The target is an antitoxin Xre/MbcA/ParS-like toxin-binding domain-containing protein, and the sequence used here may be just one domain of it. The site spans several helices, neighboring loops and the chain's C-terminal tail.

Target sequence: MLLQPIETTPSASQTPVITEEEAGALARTTVNLFRAWNLSDAEACILLGGLSARTWARWKEGQIGRIDRDLRMRMAHLMGIHKGLRYLFKDPARGYAWIRKPNDAFAGQSALDLMLRGEMADLSAMREWLDAERGAW

Starting binder, a 119-residue nanobody: QVQLQESGGGLVQAGGSLRLSCAASGYPISGLRMAWYRQAPGKEREFVAAIRVLIPDLYADSVKGRFTISRDNAKNTVYLQMNSLKPEDTAVYYCAARSGFSSSGPLYWGQGTQVTVSS

A model of the two together, with the target as the first chain:
Amino acid sequence: MLLQPIETTPSASQTPVITEEEAGALARTTVNLFRAWNLSDAEACILLGGLSARTWARWKEGQIGRIDRDLRMRMAHLMGIHKGLRYLFKDPARGYAWIRKPNDAFAGQSALDLMLRGEMADLSAMREWLDAERGAW
Amino acid sequence: QVQLQESGGGLVQAGGSLRLSCAASGYPISGLRMAWYRQAPGKEREFVAAIRVLIPDLYADSVKGRFTISRDNAKNTVYLQMNSLKPEDTAVYYCAARSGFSSSGPLYWGQGTQVTVSS
Repeated sequence: MLLQPIETTPSASQTPVITEEEAGALARTTVNLFRAWNLSDAEACILLGGLSARTWARWKEGQIGRIDRDLRMRMAHLMGIHKGLRYLFKDPARGYAWIRKPNDAFAGQSALDLMLRGEMADLSAMREWLDAERGAW
Repeated sequence: QVQLQESGGGLVQAGGSLRLSCAASGYPISGLRMAWYRQAPGKEREFVAAIRVLIPDLYADSVKGRFTISRDNAKNTVYLQMNSLKPEDTAVYYCAARSGFSSSGPLYWGQGTQVTVSS
């Protein structure tokens, strides 16, 4: 299955400084995730902080260059969102479908609509929202 | 801002039942995490029950099987059905809400409603 989940999210305790190889693996996983979410190229670039269309096209071809700190942080949040969806939805396809579904928790918007506002805070807020569904009171 | 108003408290004999209501305004409850807490005199406020957006209701062990949390989205109201009441259930009961984007505990509290269970 193209979107076998990473058994672990990237962890600072295992890699205090993320290597170029680890950043490349994270980028490849992100490409696969966005394919499962059925994102357009424009949507993908927005979630990645305005990544250029040229760079995004290279990523889809497996050509991963240097990845700056902002982009690494965005991908870390996206993996946290993915992990949260895999916990909450036994069937992964239901989780993928859910991100486009309008709902009252988001004032009639979808999770994707909120993430497409394009700020780092939008991704971290979504990650926190999903974590809170699992959290204790 | 979310505003919460509890009602339905009162005096009841042990073994009896009460239904508490929490009317919410300012936001649809279908998009909120809602909970009931209670506080007996001289004790800390303690969790009773929660209803969440995606995953099932949660109950404190002391009330499992006796209390049921539910919601009516059309009335924007959360309920706590309390059956088989015991004197140790005597407390002020508070409705609480937490927005979908908060990882902290409840952000909004009602004023509370007194429940008194006599022997």

Residues are numbered sequentially along each chain, not by an antibody scheme. Every structure described, and every rise, fall or lack of change in binding, is a computational estimate rather than a measurement.

## Tyr27Phe and Arg98Tyr

Does a candidate with Tyr27Phe and Arg98Tyr bind better or worse than the starting design? Neither; it is predicted to be about the same, so the start remains the running best. In CDR1, Phe27 lacks tyrosine's hydroxyl and loses the hydrogen bond to the backbone of target Asp104. In CDR3, Tyr98 lies against target Trp137, as arginine does.

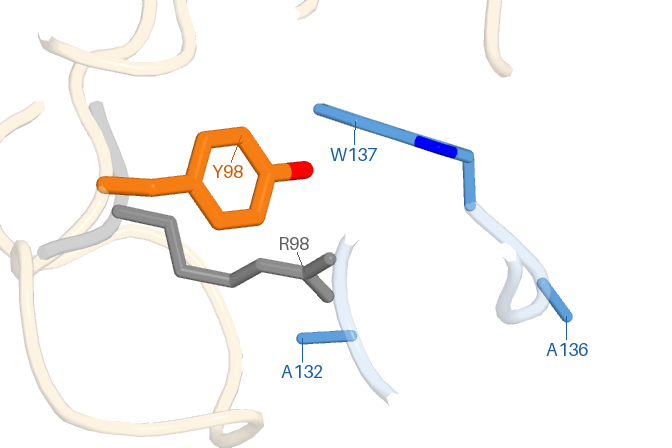
Arg98Tyr, with the old side chain gray, the new one orange, and target Ala132, Ala136 and Trp137 blue. In every panel, a dashed line is a polar contact in that particular model; some don't hold up in repeat predictions, and the text doesn't count them.

## Arg33Thr and Leu58Glu

True or false: Arg33Thr with Leu58Glu favors binding? False; the pair is predicted to disfavor it and is dropped. Binder Arg33, in CDR1, touches target Trp129, Ala132 and Trp137 and forms a salt bridge with Glu133, while Leu58 in CDR2 only grazes target Trp137. The candidate cannot be placed reliably. Threonine may be too short to replace arginine, but neither change is isolated.

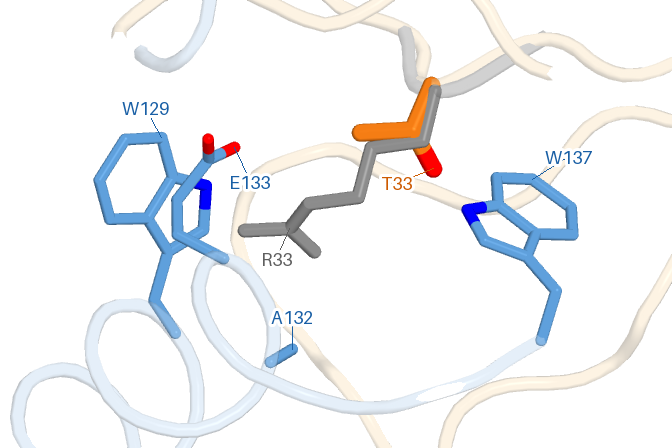
Arg33Thr, overlaid on the earlier pose, with target Trp129, Ala132, Glu133 and Trp137.

## Ser102Asp

Gain, loss or no change from Ser102Asp? A predicted loss, so serine stays. This CDR3 residue only brushes target Ala132, and the candidate's binding position is uncertain, so contacts do not explain the result. Added negative charge may be unwelcome near target Glu128 and Asp131.

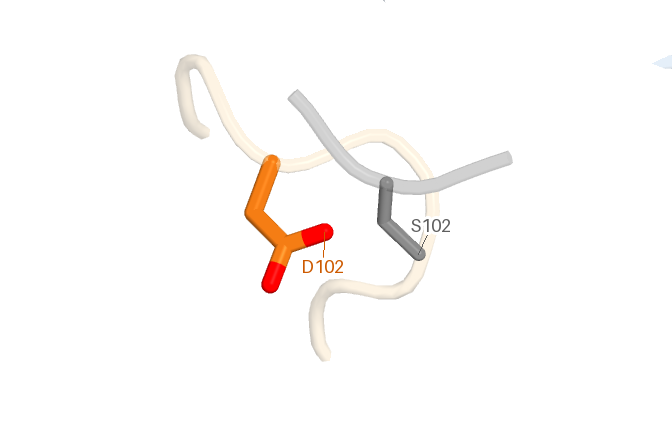
Ser102Asp, with no target residue close enough to draw.

## Tyr27Arg and Arg33Tyr

In what direction, if any, do Tyr27Arg and Arg33Tyr move binding? Downward, by prediction, and neither is kept. The original CDR1 residues hydrogen-bond to the target backbone at Asp104 and Trp129, respectively, whereas the candidate finds no dependable arrangement. A rigid, neutral ring may substitute poorly for flexible, positive Arg33, though Tyr27Arg could contribute.

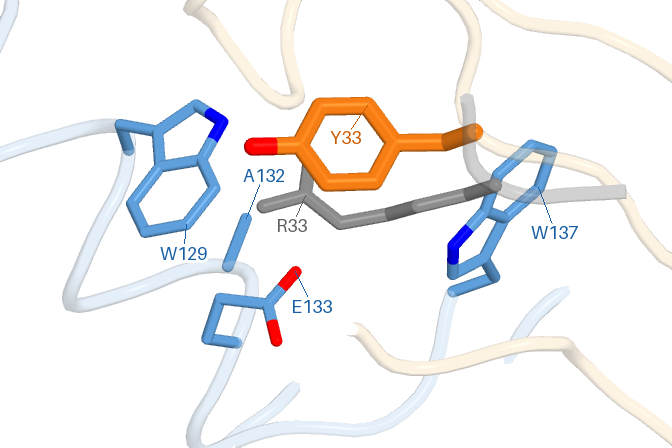
Arg33Tyr beside target Trp129, Ala132, Glu133 and Trp137.

## Arg33Gly and Arg98Thr

If I order the candidate with Arg33Gly and Arg98Thr, should I expect better or worse binding? Worse; predicted binding drops, and the running best stands. Both binder arginines rest against target Trp137. Shortening them plausibly uncovers that ring, although the new complex is too uncertain to show it.

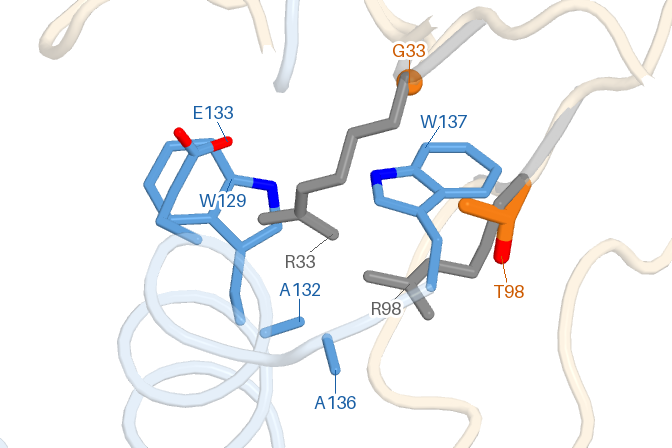
Arg33Gly and Arg98Thr, overlaid on the earlier pose, with target Trp129, Glu133 and Trp137.

## Pro106Phe

Is it true that Pro106Phe favors binding? No; computed binding is essentially unaffected, and proline stays. Binder Pro106, in CDR3, touches target Trp137. The larger phenylalanine finds no lasting contact, and framework Tyr37 also loses touch with that tryptophan. The contacts do not explain why this costs so little.

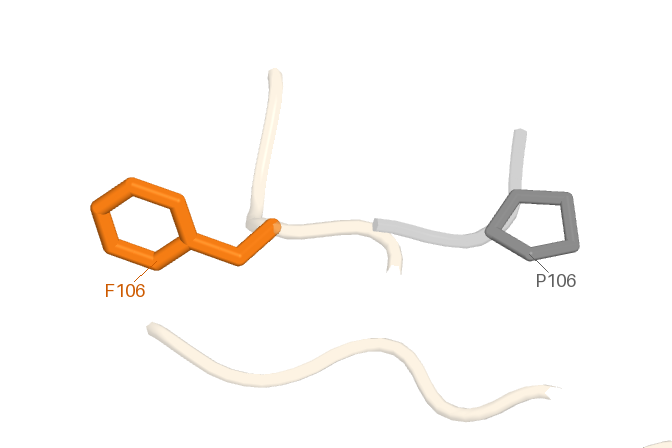
Pro106Phe, with the old binder overlaid on the new pose and no target residue near enough to draw.

## Ile55Gln

Does Ile55Gln bring a gain, a loss or no change? A predicted gain, making this the running best. Both side chains at this CDR2 position meet target Leu88. Elsewhere, binder Arg33 loses its hydrogen bond to target Trp129, and binder Leu54 its packing against target Glu133. The contacts offer no clear explanation, though a polar amide may suit the charged surroundings.

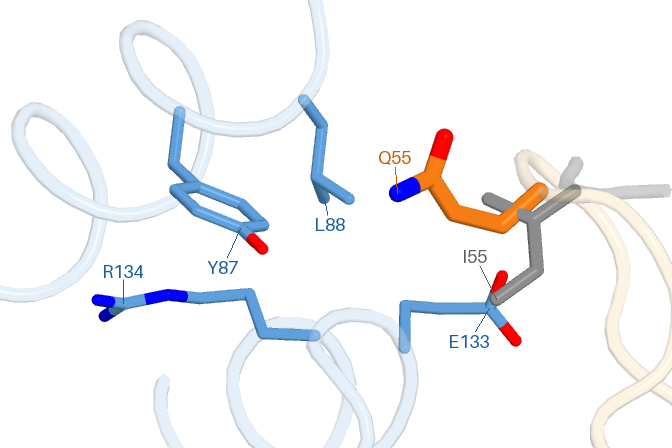
Ile55Gln among target Tyr87, Leu88, Glu133 and Arg134.

## Val53Thr

Which way, if at all, does Val53Thr move binding? Upward in the model, and it is carried forward. Like valine, this CDR2 threonine leans on target Trp129 and hydrogen-bonds through its backbone to target Glu133. Binder Ser30 also picks up contact with target Asp104. Threonine may help by adding polarity while preserving the branched shape.

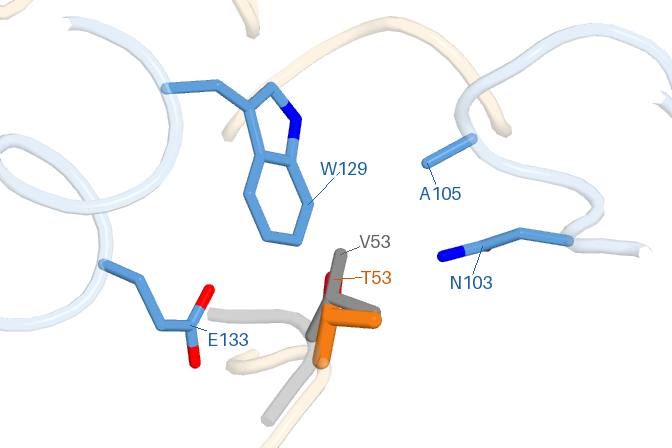
Val53Thr with target Asn103, Ala105, Trp129 and Glu133.

## Ser30Ala and Arg52Lys

Does a candidate with Ser30Ala and Arg52Lys bind better or worse than the running best? Better; predicted binding improves, and both are kept. Ala30 preserves CDR1's contact with target Asp104. In CDR2, Arg52 scarcely reaches target Glu133, but Lys52 lies against it and hydrogen-bonds to the target backbone at Ala132, Glu133 and Gly135. Binder Tyr37 also gains a hydrogen bond to target Trp137, and binder Leu58 meets target Ala136.

Lysine's compact, positive tip plausibly suits the carbonyls exposed where the target helix ends, although the credit belongs to the pair.

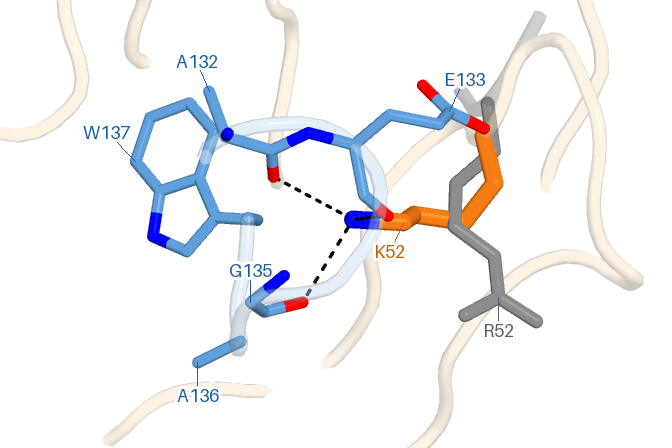
Arg52Lys with target Ala132, Glu133, Gly135, Ala136 and Trp137.

## Lys52Leu and Leu54Asn

True or false: Lys52Leu with Leu54Asn favors binding? False; predicted binding is far worse, and both are discarded. No trustworthy placement emerges. Leucine's side chain cannot donate Lys52's hydrogen bonds, and polar asparagine probably fits poorly where Leu54 nestles among target Phe89, Trp98 and Trp129. Either change or both could be responsible.

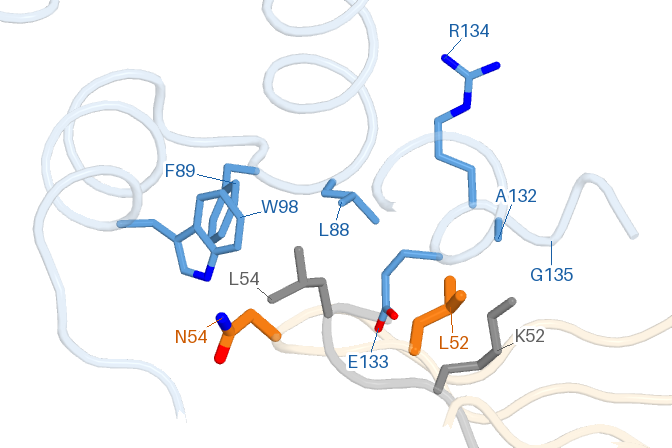
Leu54Asn and Lys52Leu with target Phe89, Trp98, Ala132, Glu133 and Gly135.

## Gly100Glu

Gain, loss or no change from Gly100Glu? A computed loss, so glycine stays. This CDR3 glycine only skims target Trp129 and Ala132. Glutamate contacts and hydrogen-bonds to that tryptophan, but the backbone of binder Ser103 loses its bond to target Glu128. A side chain here may disturb the loop more than its contacts repay.

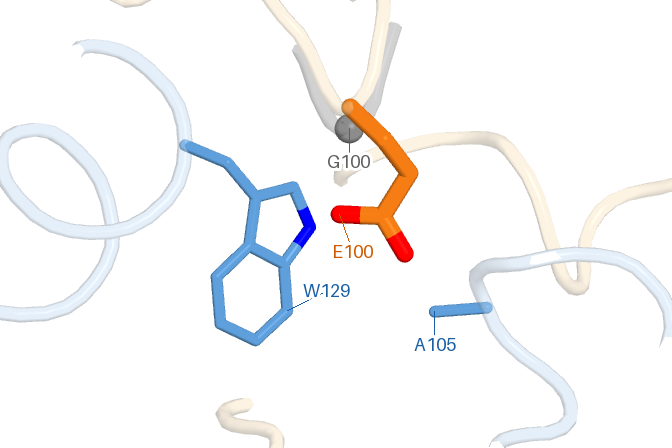
Gly100Glu beside target Ala105 and Trp129.

## Gly31Gln and Leu107Ile

In what direction, if any, do Gly31Gln and Leu107Ile shift binding? Upward, by prediction, and both join the running best. In CDR1, Gly31 hardly meets target Ala105, whereas Gln31 reaches target Ala107. In CDR3, Ile107 maintains leucine's contact with target Trp137. The extra reach may help, but neither change is tested alone. The gain comes despite binder Arg33 losing polar contacts, including its salt bridge to target Glu133.

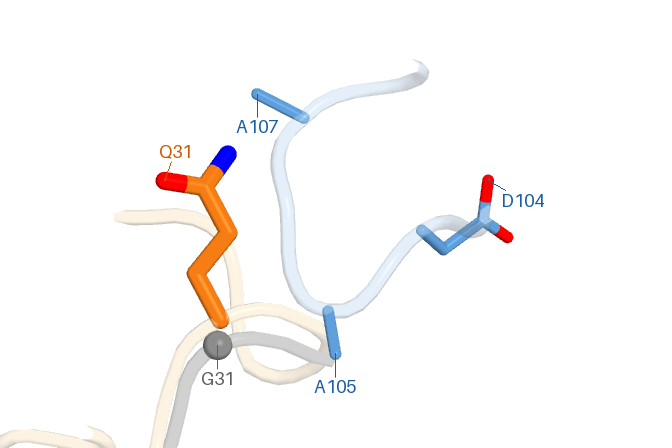
Gly31Gln with target Asp104, Ala105 and Ala107.

## Gln55Arg and Gly100Phe

Would a candidate with Gln55Arg and Gly100Phe bind better or worse? Worse; modelled binding drops, and neither is adopted. Binder Arg55 gives up target Leu88 and hydrogen-bonds to the target backbone at Glu133 and Arg134. Binder Phe100 presses against target Ala105 and Trp129, where glycine makes little contact. Losing the leucine contact or straining CDR3 might outweigh these additions.

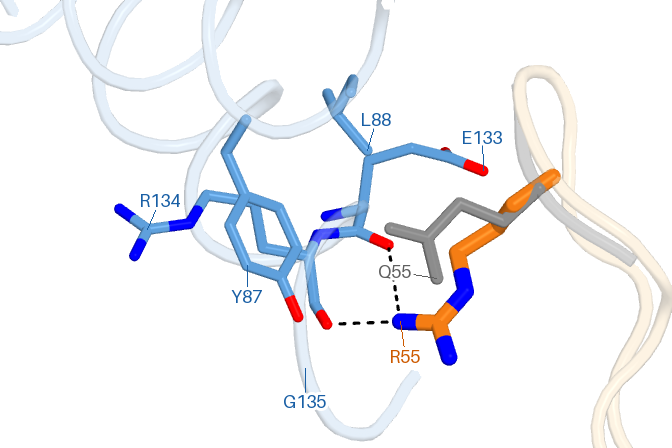
Gln55Arg with target Tyr87, Leu88, Glu133, Arg134 and Gly135.

## Ser103Arg

Is it true that Ser103Arg favors binding? No; predicted binding is about the same, so serine remains. In CDR3, Ser103 lightly touches target Glu128, while arginine reaches target Asp131 and Ala132. The cost of ordering a long, flexible side chain may cancel the benefit.

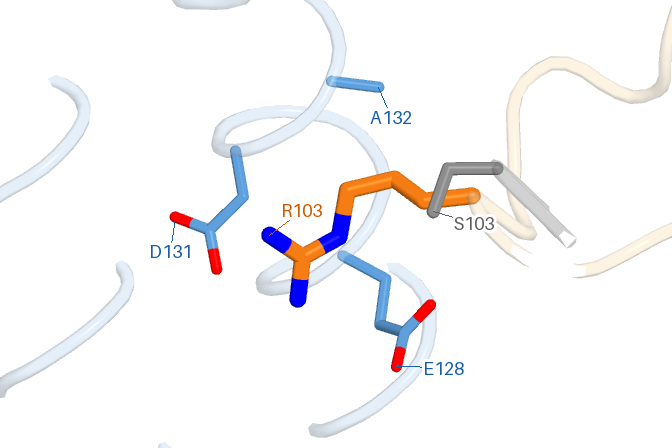
Ser103Arg near target Glu128, Asp131 and Ala132.

## Lys52Arg and Leu58Glu

Gain, loss or no change from Lys52Arg with Leu58Glu? No appreciable change is predicted, and the running best stands. Binder Arg52 keeps the hydrogen bonds to target Glu133 and Gly135 but loses the one to Ala132. Binder Glu58 trades leucine's contact with target Ala136 for a hydrogen bond to the backbone of target Trp137. These effects may offset each other.

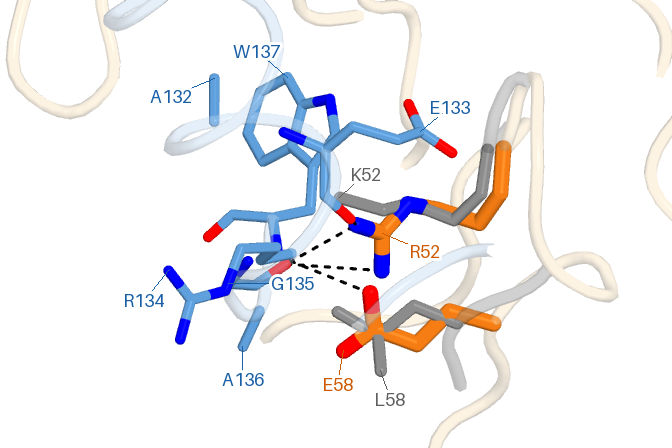
Lys52Arg and Leu58Glu along target Ala132 through Trp137.

## Which design comes out best?

The overall best carries Ser30Ala, Gly31Gln, Arg52Lys, Val53Thr, Ile55Gln and Leu107Ile. It is predicted to bind far better than the start, with a confidently modelled interface.

Final sequence: QVQLQESGGGLVQAGGSLRLSCAASGYPIAQLRMAWYRQAPGKEREFVAAIKTLQPDLYADSVKGRFTISRDNAKNTVYLQMNSLKPEDTAVYYCAARSGFSSSGPIYWGQGTQVTVSS

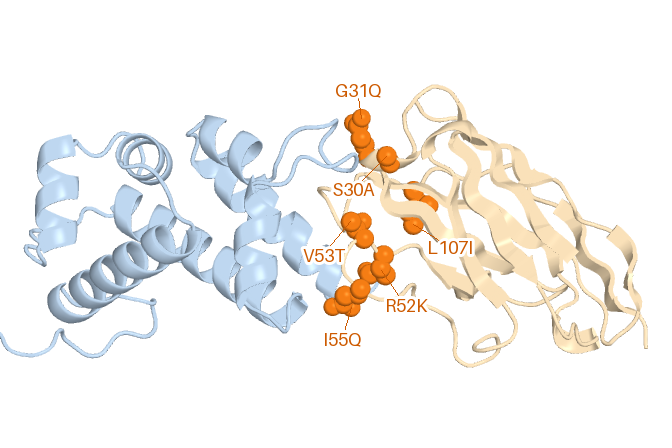
The final complex, with the target pale blue, the binder pale orange and side chains that differ from the start as orange spheres.

## What does this target want?

The predictions favor a binder that cradles target Trp137 with aromatic, small and long side chains, here Arg33, Ala35, Tyr37, Phe47, Ala50, Ala96, Arg98 and Ile107. Hydrophobic binder residues also flank target Trp129: Leu54 reaches target Phe89 and Trp98, while Phe101 reaches target Phe106, Leu114 and Ala125.

In CDR2, they favor a positive hydrogen-bond donor at 52 facing the helix end, threonine at 53, and neutral, polar glutamine at 55. In CDR1, small Ala30 and longer Gln31 meet the target loop from Asp104 to Ala107.

They disfavor aspartate at binder position 102 and large side chains at 100, even ones that add contacts. On the evidence of paired changes, they also argue against replacing Arg33, putting arginine at 55, or making 52 hydrophobic and 54 polar.